User: How can a nanobody grip a surface where oily and aromatic side chains lie among charged ones, which are costly to bury without a partner? The target is a rhodanese domain protein from Lachnoclostridium phytofermentans.

Target: MYFEGVRLDEISRYIDRKDAIIVDLRKKEDYDKGHIPNAVSVPYTSSEELAEKVRYFKVIILYCYRGNLSMLAARDLSGIQGKVYHICGGIHAYPYRLER

Starting nanobody: QVQLVESGGGSVQAGGSLRLSCAASGSGISIFVMGWYRQAPGKQRELVAAINNRGGTIYADFVKGRFTISRDNAKNTVYLQMNSLKPEDTAVYYCKAILSTPATGGRYQSYWGQGTQVTVSS

Computed backbone of the complex, before any changes:
Amino acid sequence: MYFEGVRLDEISRYIDRKDAIIVDLRKKEDYDKGHIPNAVSVPYTSSEELAEKVRYFKVIILYCYRGNLSMLAARDLSGIQGKVYHICGGIHAYPYRLER
Amino acid sequence: QVQLVESGGGSVQAGGSLRLSCAASGSGISIFVMGWYRQAPGKQRELVAAINNRGGTIYADFVKGRFTISRDNAKNTVYLQMNSLKPEDTAVYYCKAILSTPATGGRYQSYWGQGTQVTVSS
Repeated sequence: MYFEGVRLDEISRYIDRKDAIIVDLRKKEDYDKGHIPNAVSVPYTSSEELAEKVRYFKVIILYCYRGNLSMLAARDLSGIQGKVYHICGGIHAYPYRLER
Repeated sequence: QVQLVESGGGSVQAGGSLRLSCAASGSGISIFVMGWYRQAPGKQRELVAAINNRGGTIYADFVKGRFTISRDNAKNTVYLQMNSLKPEDTAVYYCKAILSTPATGGRYQSYWGQGTQVTVSS
């Protein structure tokens, strides 16, 4: 298992992939106010609960507010086959239009 | 309440085929992932195949192209077409769904079916 950061300008290649998931680790309330396109709300509780949701994808992209939580979550995520990335700078650094 | 109803199991000779079905029922459900696990006696439950809400699929290595997962979104139903069956495929097959409802506040929860027996004789 490994993880790495993904640059904001590279996120578009994953937004439309059927085998990729973009995961919003923030509170549901903040997700509802605006999230990265096609992102799924999975507020962070534990690496085990996160793994249960994301193990069905070949590419997993995690984000939070500023990147610290998602980097740690990506590092701690184990027992899954997919490639794990996190968004450097979190949603705070995301310069494009949000959904919802 | 959410229910997963499996069907299509049974006994077949090696080399044969079976088609499993699993329907998720419930008001206002939103499917995130549906798939199949199996458990042989004395073994741990293992993933067989899954299909996500965008149509992407994954398969366990032991499937080796023999099984195909598909879905009918209008019926909230997933199918597992199982071809070239081998005696080692004998197990109880469980449907799993990860889905949300209004009652879960939009949060995804995991649900399991009761299991359906598949027996492949040599």

Reply: It has to cover the oily parts while satisfying nearby polar groups. Every structure and outcome here is computed, with no binding measured. Numbering runs sequentially along each chain, not by an antibody scheme. Each mutant is compared with the incumbent, the best design so far.

User: In the binder's CDR3, R107 grazes target K28 and P43, and Y108 rests on target V40 and K53. Does R107→S + Y108→V look worth pursuing?

Reply: No, it is predicted to bind worse. Valine keeps tyrosine's partners and serine stays peripheral, but binder F32 loses target K53. Reduced coverage may matter, though neither change is isolated.

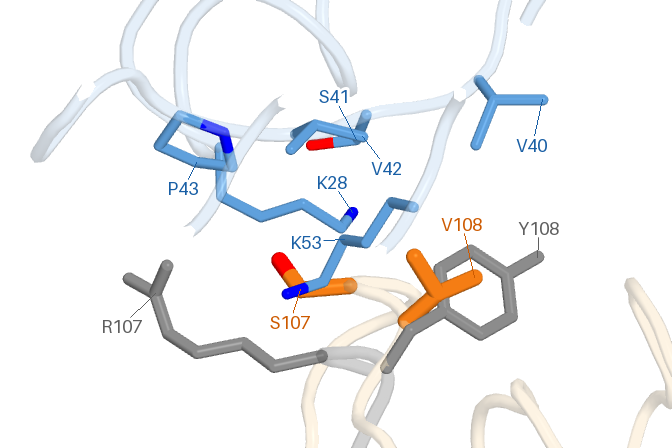
R107→S + Y108→V near target K28, V40 and K53, with old side chains gray, new ones orange and target residues blue. Dashes in these pictures mark polar contacts in a single prediction; the text goes by what most predictions agree on, which may be fewer bonds.

User: Binder R54, in CDR2, hydrogen-bonds to the backbone of target I15 and D16 and lies against D16 and K18. Binder G106 skims target K28. True or false: R54→D + G106→A would outperform the incumbent.

Reply: False, it is predicted to fall far behind, with no reliable pose. Aspartate may repel target D16, though alanine could contribute.

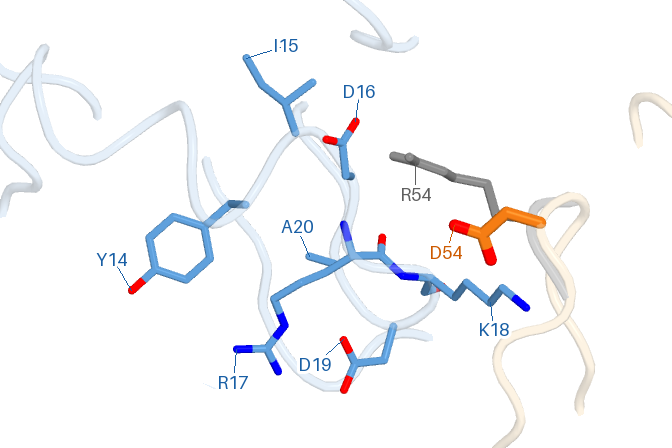
R54→D laid onto the incumbent's pose, near target I15, D16 and K18.

User: Is Y108→R, replacing the ring on target V40 and K53, expected to increase affinity?

Reply: No, a large decrease is expected. Arginine hardly reaches either residue, and its charge probably suits neither an oily valine nor a lysine.

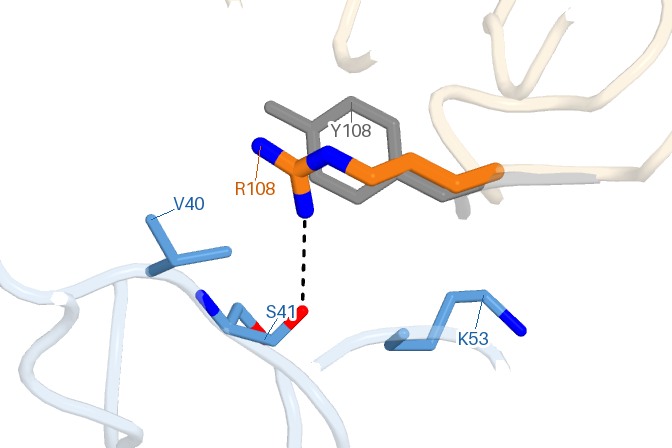
Y108→R beside target V40 and K53.

User: Binder V33, in CDR1, sits against target Y56. Is V33→A bad news?

Reply: Yes, predicted binding suffers. Alanine still meets Y56 but presumably covers less of it. Binder Y108 also loses target V40, while CDR2 gains backbone hydrogen bonds.

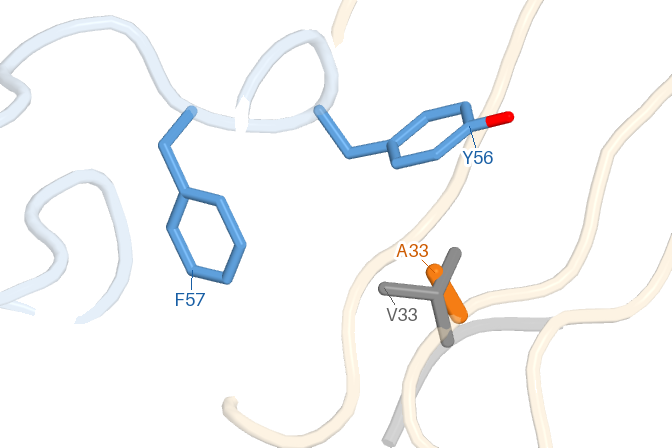
V33→A beside target Y56 and F57.

User: Binder N52, in CDR2, hydrogen-bonds to target K18's backbone and touches target F57. Is N52→D promising?

Reply: No, predicted binding is far worse, and no dependable pose emerges. Burying a charge beside F57 may be too costly.

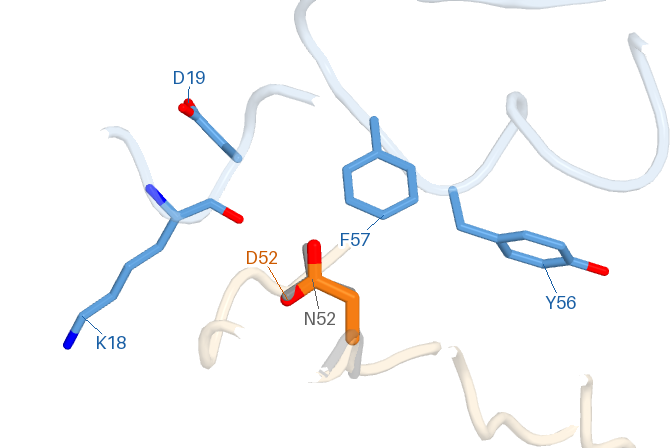
N52→D laid onto the incumbent's pose, near target K18 and F57.

User: Binder A50 touches target Y56, and R54 holds the target's I15–K18 stretch. True or false: A50→H + R54→P would beat the incumbent.

Reply: False, the prediction is far poorer, with no trustworthy pose. Histidine could crowd Y56 and proline cannot donate arginine's hydrogen bonds; either might be responsible.

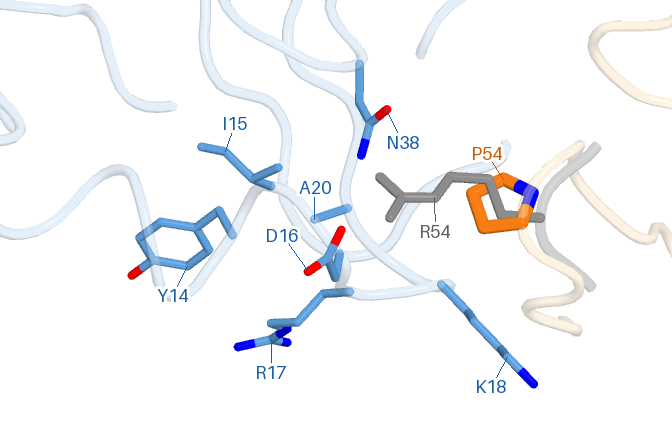
R54→P near target I15, D16 and K18.

User: Binder G56, in CDR2, just brushes target K18. Should G56→I raise affinity?

Reply: No, a steep drop is expected. Isoleucine contacts target K18 and D19, but binder N52 and R54 lose their hydrogen bonds to the K18 and D16 backbone. The bulk probably pushes the loops apart.

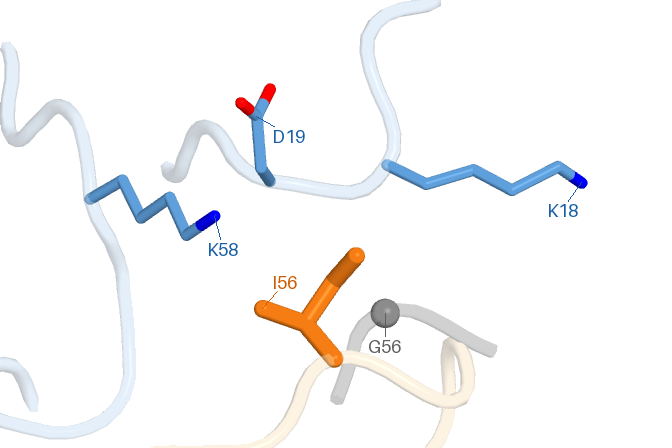
G56→I beside target K18 and D19.

User: Back to the binder valine on target Y56: is V33→E trouble?

Reply: Yes, predicted binding suffers badly, and the pose is uncertain. A carboxylate likely makes a poor cover for an aromatic ring.

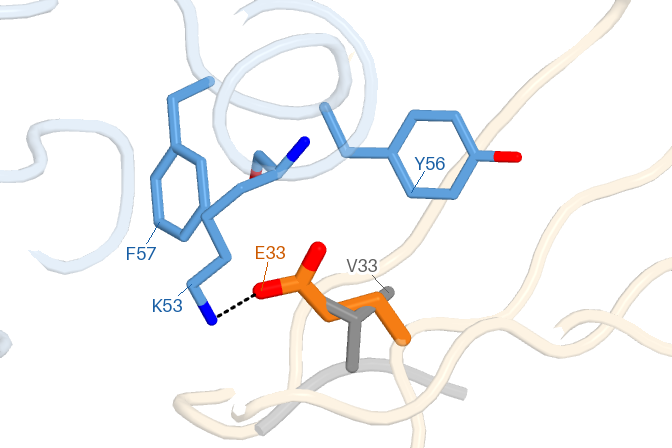
V33→E near target K53, Y56 and F57.

User: Is N52→I worth pursuing, given asparagine's contacts with target K18 and F57?

Reply: No, it is predicted to bind far worse. Isoleucine keeps F57 but forfeits the K18 hydrogen bond. That loss, the extra bulk or both may be to blame.

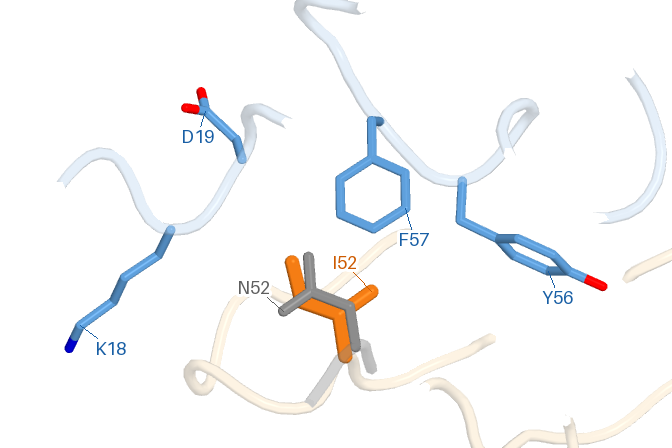
N52→I near target K18 and F57.

User: True or false: N52→F, at that same spot by target K18 and F57, would outperform the incumbent.

Reply: False, it is predicted to do far worse, without a credible pose. The ring may simply not fit.

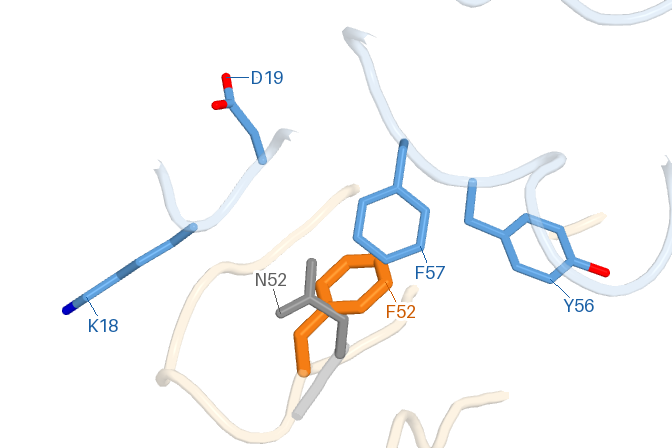
N52→F near target K18, Y56 and F57.

User: Is R54→E, replacing the arginine along target I15, D16 and K18, expected to increase affinity?

Reply: No, a large decrease is expected, and the binder cannot be placed with confidence. Glutamate likely fares poorly facing D16 and backbone carbonyls, which favor hydrogen-bond donors.

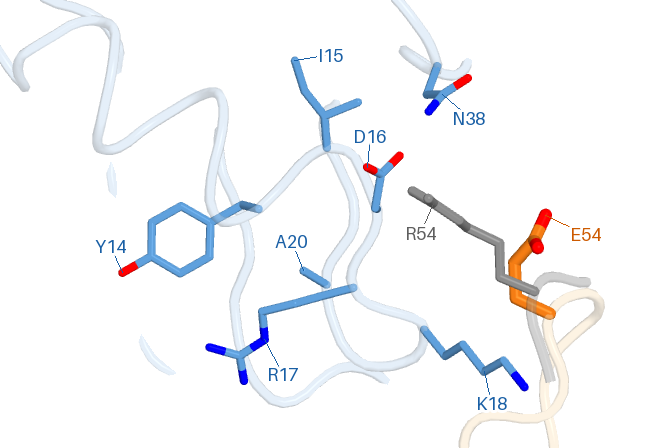
R54→E near target I15, D16 and K18.

User: Binder Q109, in CDR3, has no lasting target contact. Is Q109→D bad news?

Reply: No, good news: predicted binding rises, and this mutant becomes the incumbent. Aspartate has no lasting contact either, so the contacts leave the gain unexplained.

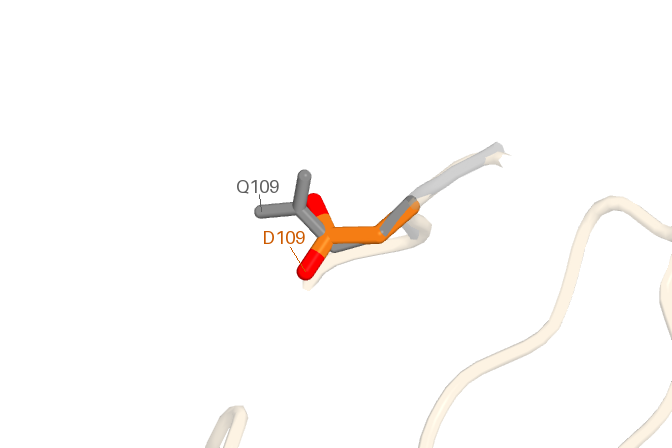
Q109→D, with no target residue close enough to draw.

User: Binder A50 meets target Y56, and I98 in CDR3 lies on target K53 and Y56. Does A50→V + I98→R merit pursuit?

Reply: No, modelled binding is much weaker. Both still touch Y56, and arginine forms a salt bridge with target E52, but it also approaches the positive target R55. The pose shifts and binder F32 loses target I21, V40 and K53, which may outweigh the new bridge.

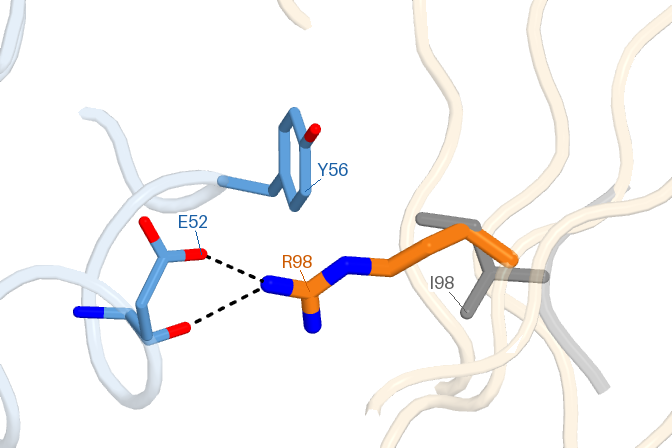
I98→R near target E52 and Y56, with the old binder laid onto the new pose.

User: True or false: Y108→W, swapping the ring on target V40 and K53, would come out ahead.

Reply: False, the prediction is roughly a tie, so tyrosine stays. Tryptophan keeps both contacts, suggesting that either aromatic face serves.

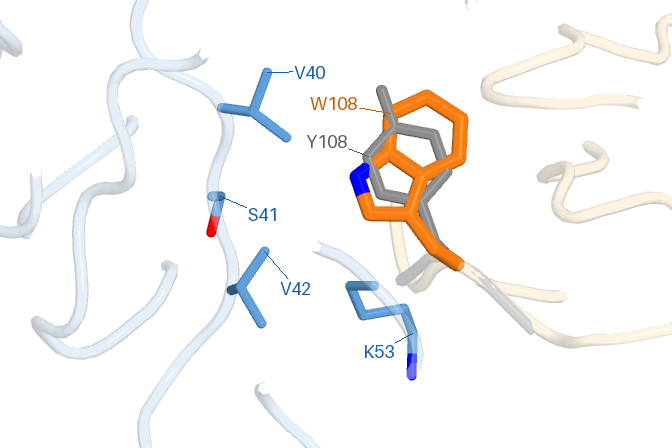
Y108→W beside target V40 and K53.

User: Binder F32, in CDR1, nestles among target I21, V40, K53 and F57. Is F32→L expected to increase affinity?

Reply: Yes, an increase is expected, and the incumbent now carries it alongside Q109→D. Leucine gives up K53 but keeps I21, V40 and F57, perhaps fitting that oily cluster more comfortably.

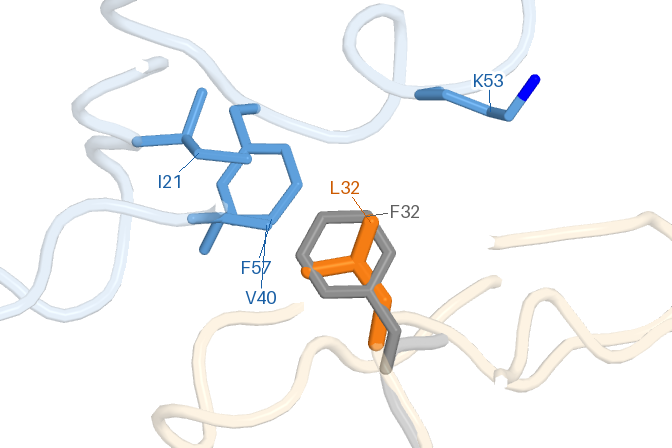
F32→L among target I21, V40, K53 and F57.

User: Binder S110, in CDR3, hydrogen-bonds to target E52. Does S110→N hurt?

Reply: No, predicted binding is about the same, and serine stays. Asparagine makes that bond too, so either small donor seems adequate.

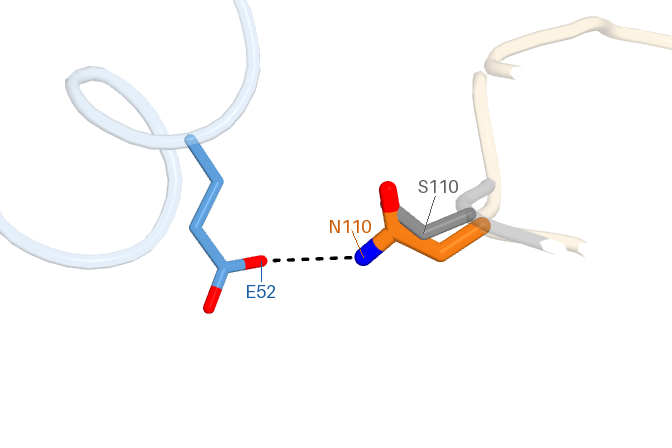
S110→N beside target E52.

User: Binder K96, in CDR3, forms a salt bridge with target E52 and hydrogen-bonds to target Y56, while I98 covers target K53 and Y56. Is K96→R + I98→M worth pursuing?

Reply: No, it is predicted to bind far worse. Arginine keeps lysine's bonds, but methionine trades Y56 for E52, and binder S110 loses its E52 bond. Tight space is a plausible cause, though the changes cannot be separated.

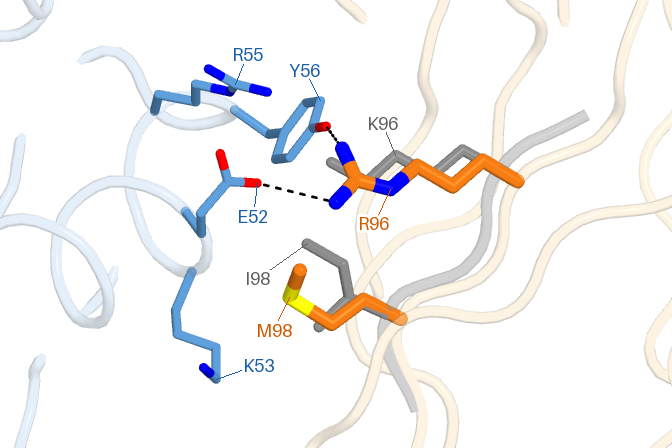
K96→R + I98→M near target E52, K53, R55 and Y56.

User: In this incumbent, R54 bonds to target D16's backbone and touches target K18, while Y108 rests on target V40. True or false: R54→N + Y108→D would do better.

Reply: False, it is predicted to do far worse. Asparagine only grazes K18, and the new aspartate has no stable contact. Binder D109 gains a salt bridge to target K53, but binder K96 and S110 lose their bonds to target E52. Together the changes probably loosen both loops' hold.

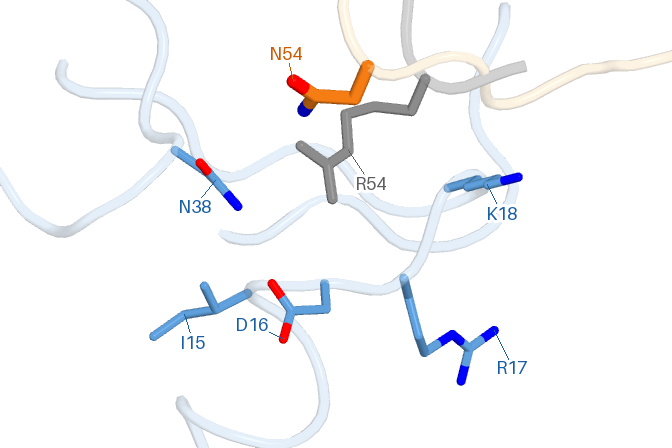
R54→N near target D16 and K18.

User: Binder N52 bonds to target K18's backbone and touches target F57; binder I58, also in CDR2, leans on target Y56. Is N52→V + I58→K expected to increase affinity?

Reply: Yes, an increase is expected, making this the incumbent. Valine contacts target Y56 and F57, while lysine keeps Y56 and hydrogen-bonds to target R55's backbone. Binder G56 now bonds backbone to backbone with target K18, perhaps replacing asparagine's link. Valine may fit where isoleucine does not, or lysine may compensate; neither earns the credit alone.

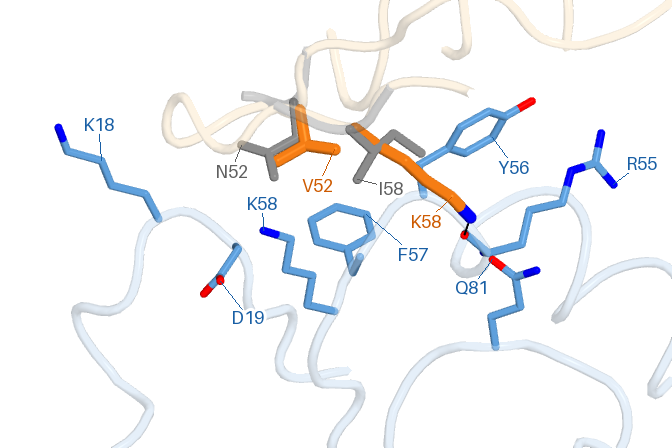
N52→V + I58→K near target K18, R55, Y56 and F57.

User: Which design comes out best overall?

Reply: That one, carrying F32→L + N52→V + I58→K + Q109→D. Its interface is confidently modelled, and it is predicted to bind far better than the start.

Final nanobody: QVQLVESGGGSVQAGGSLRLSCAASGSGISILVMGWYRQAPGKQRELVAAIVNRGGTKYADFVKGRFTISRDNAKNTVYLQMNSLKPEDTAVYYCKAILSTPATGGRYDSYWGQGTQVTVSS

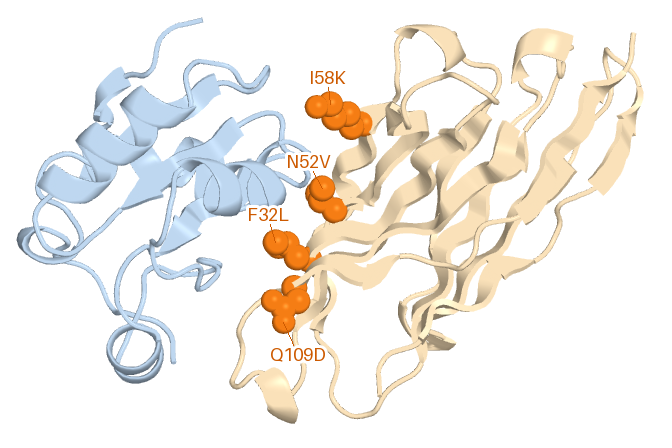
The final complex, with the target pale blue, the binder pale orange and side chains that differ from the start as orange spheres.

User: What does this target want from a binder?

Reply: The predictions favor enclosing target Y56 with compact nonpolar side chains: binder V33, A50, V52 and I98, joined by framework L47, with hydrogen bonds from binder Y37 and K96. They favor leucine at binder 32 for target I21, V40 and F57, and an aromatic at binder 108 over target V40 and K53.

Around that core, they favor binder K96 and a small donor at 110 for target E52, and binder R54, which ends up in a salt bridge with target D16. Glycine at binder 56 lets the backbone approach target K18. Binder K58, tested only together with V52, reaches target R55's backbone, and aspartate is favored at binder 109 for unclear reasons.

They disfavor acids at binder 33, 52 and 54, arginine at 108, bulk at 52 and 56, and new contacts that come at the cost of the existing grip.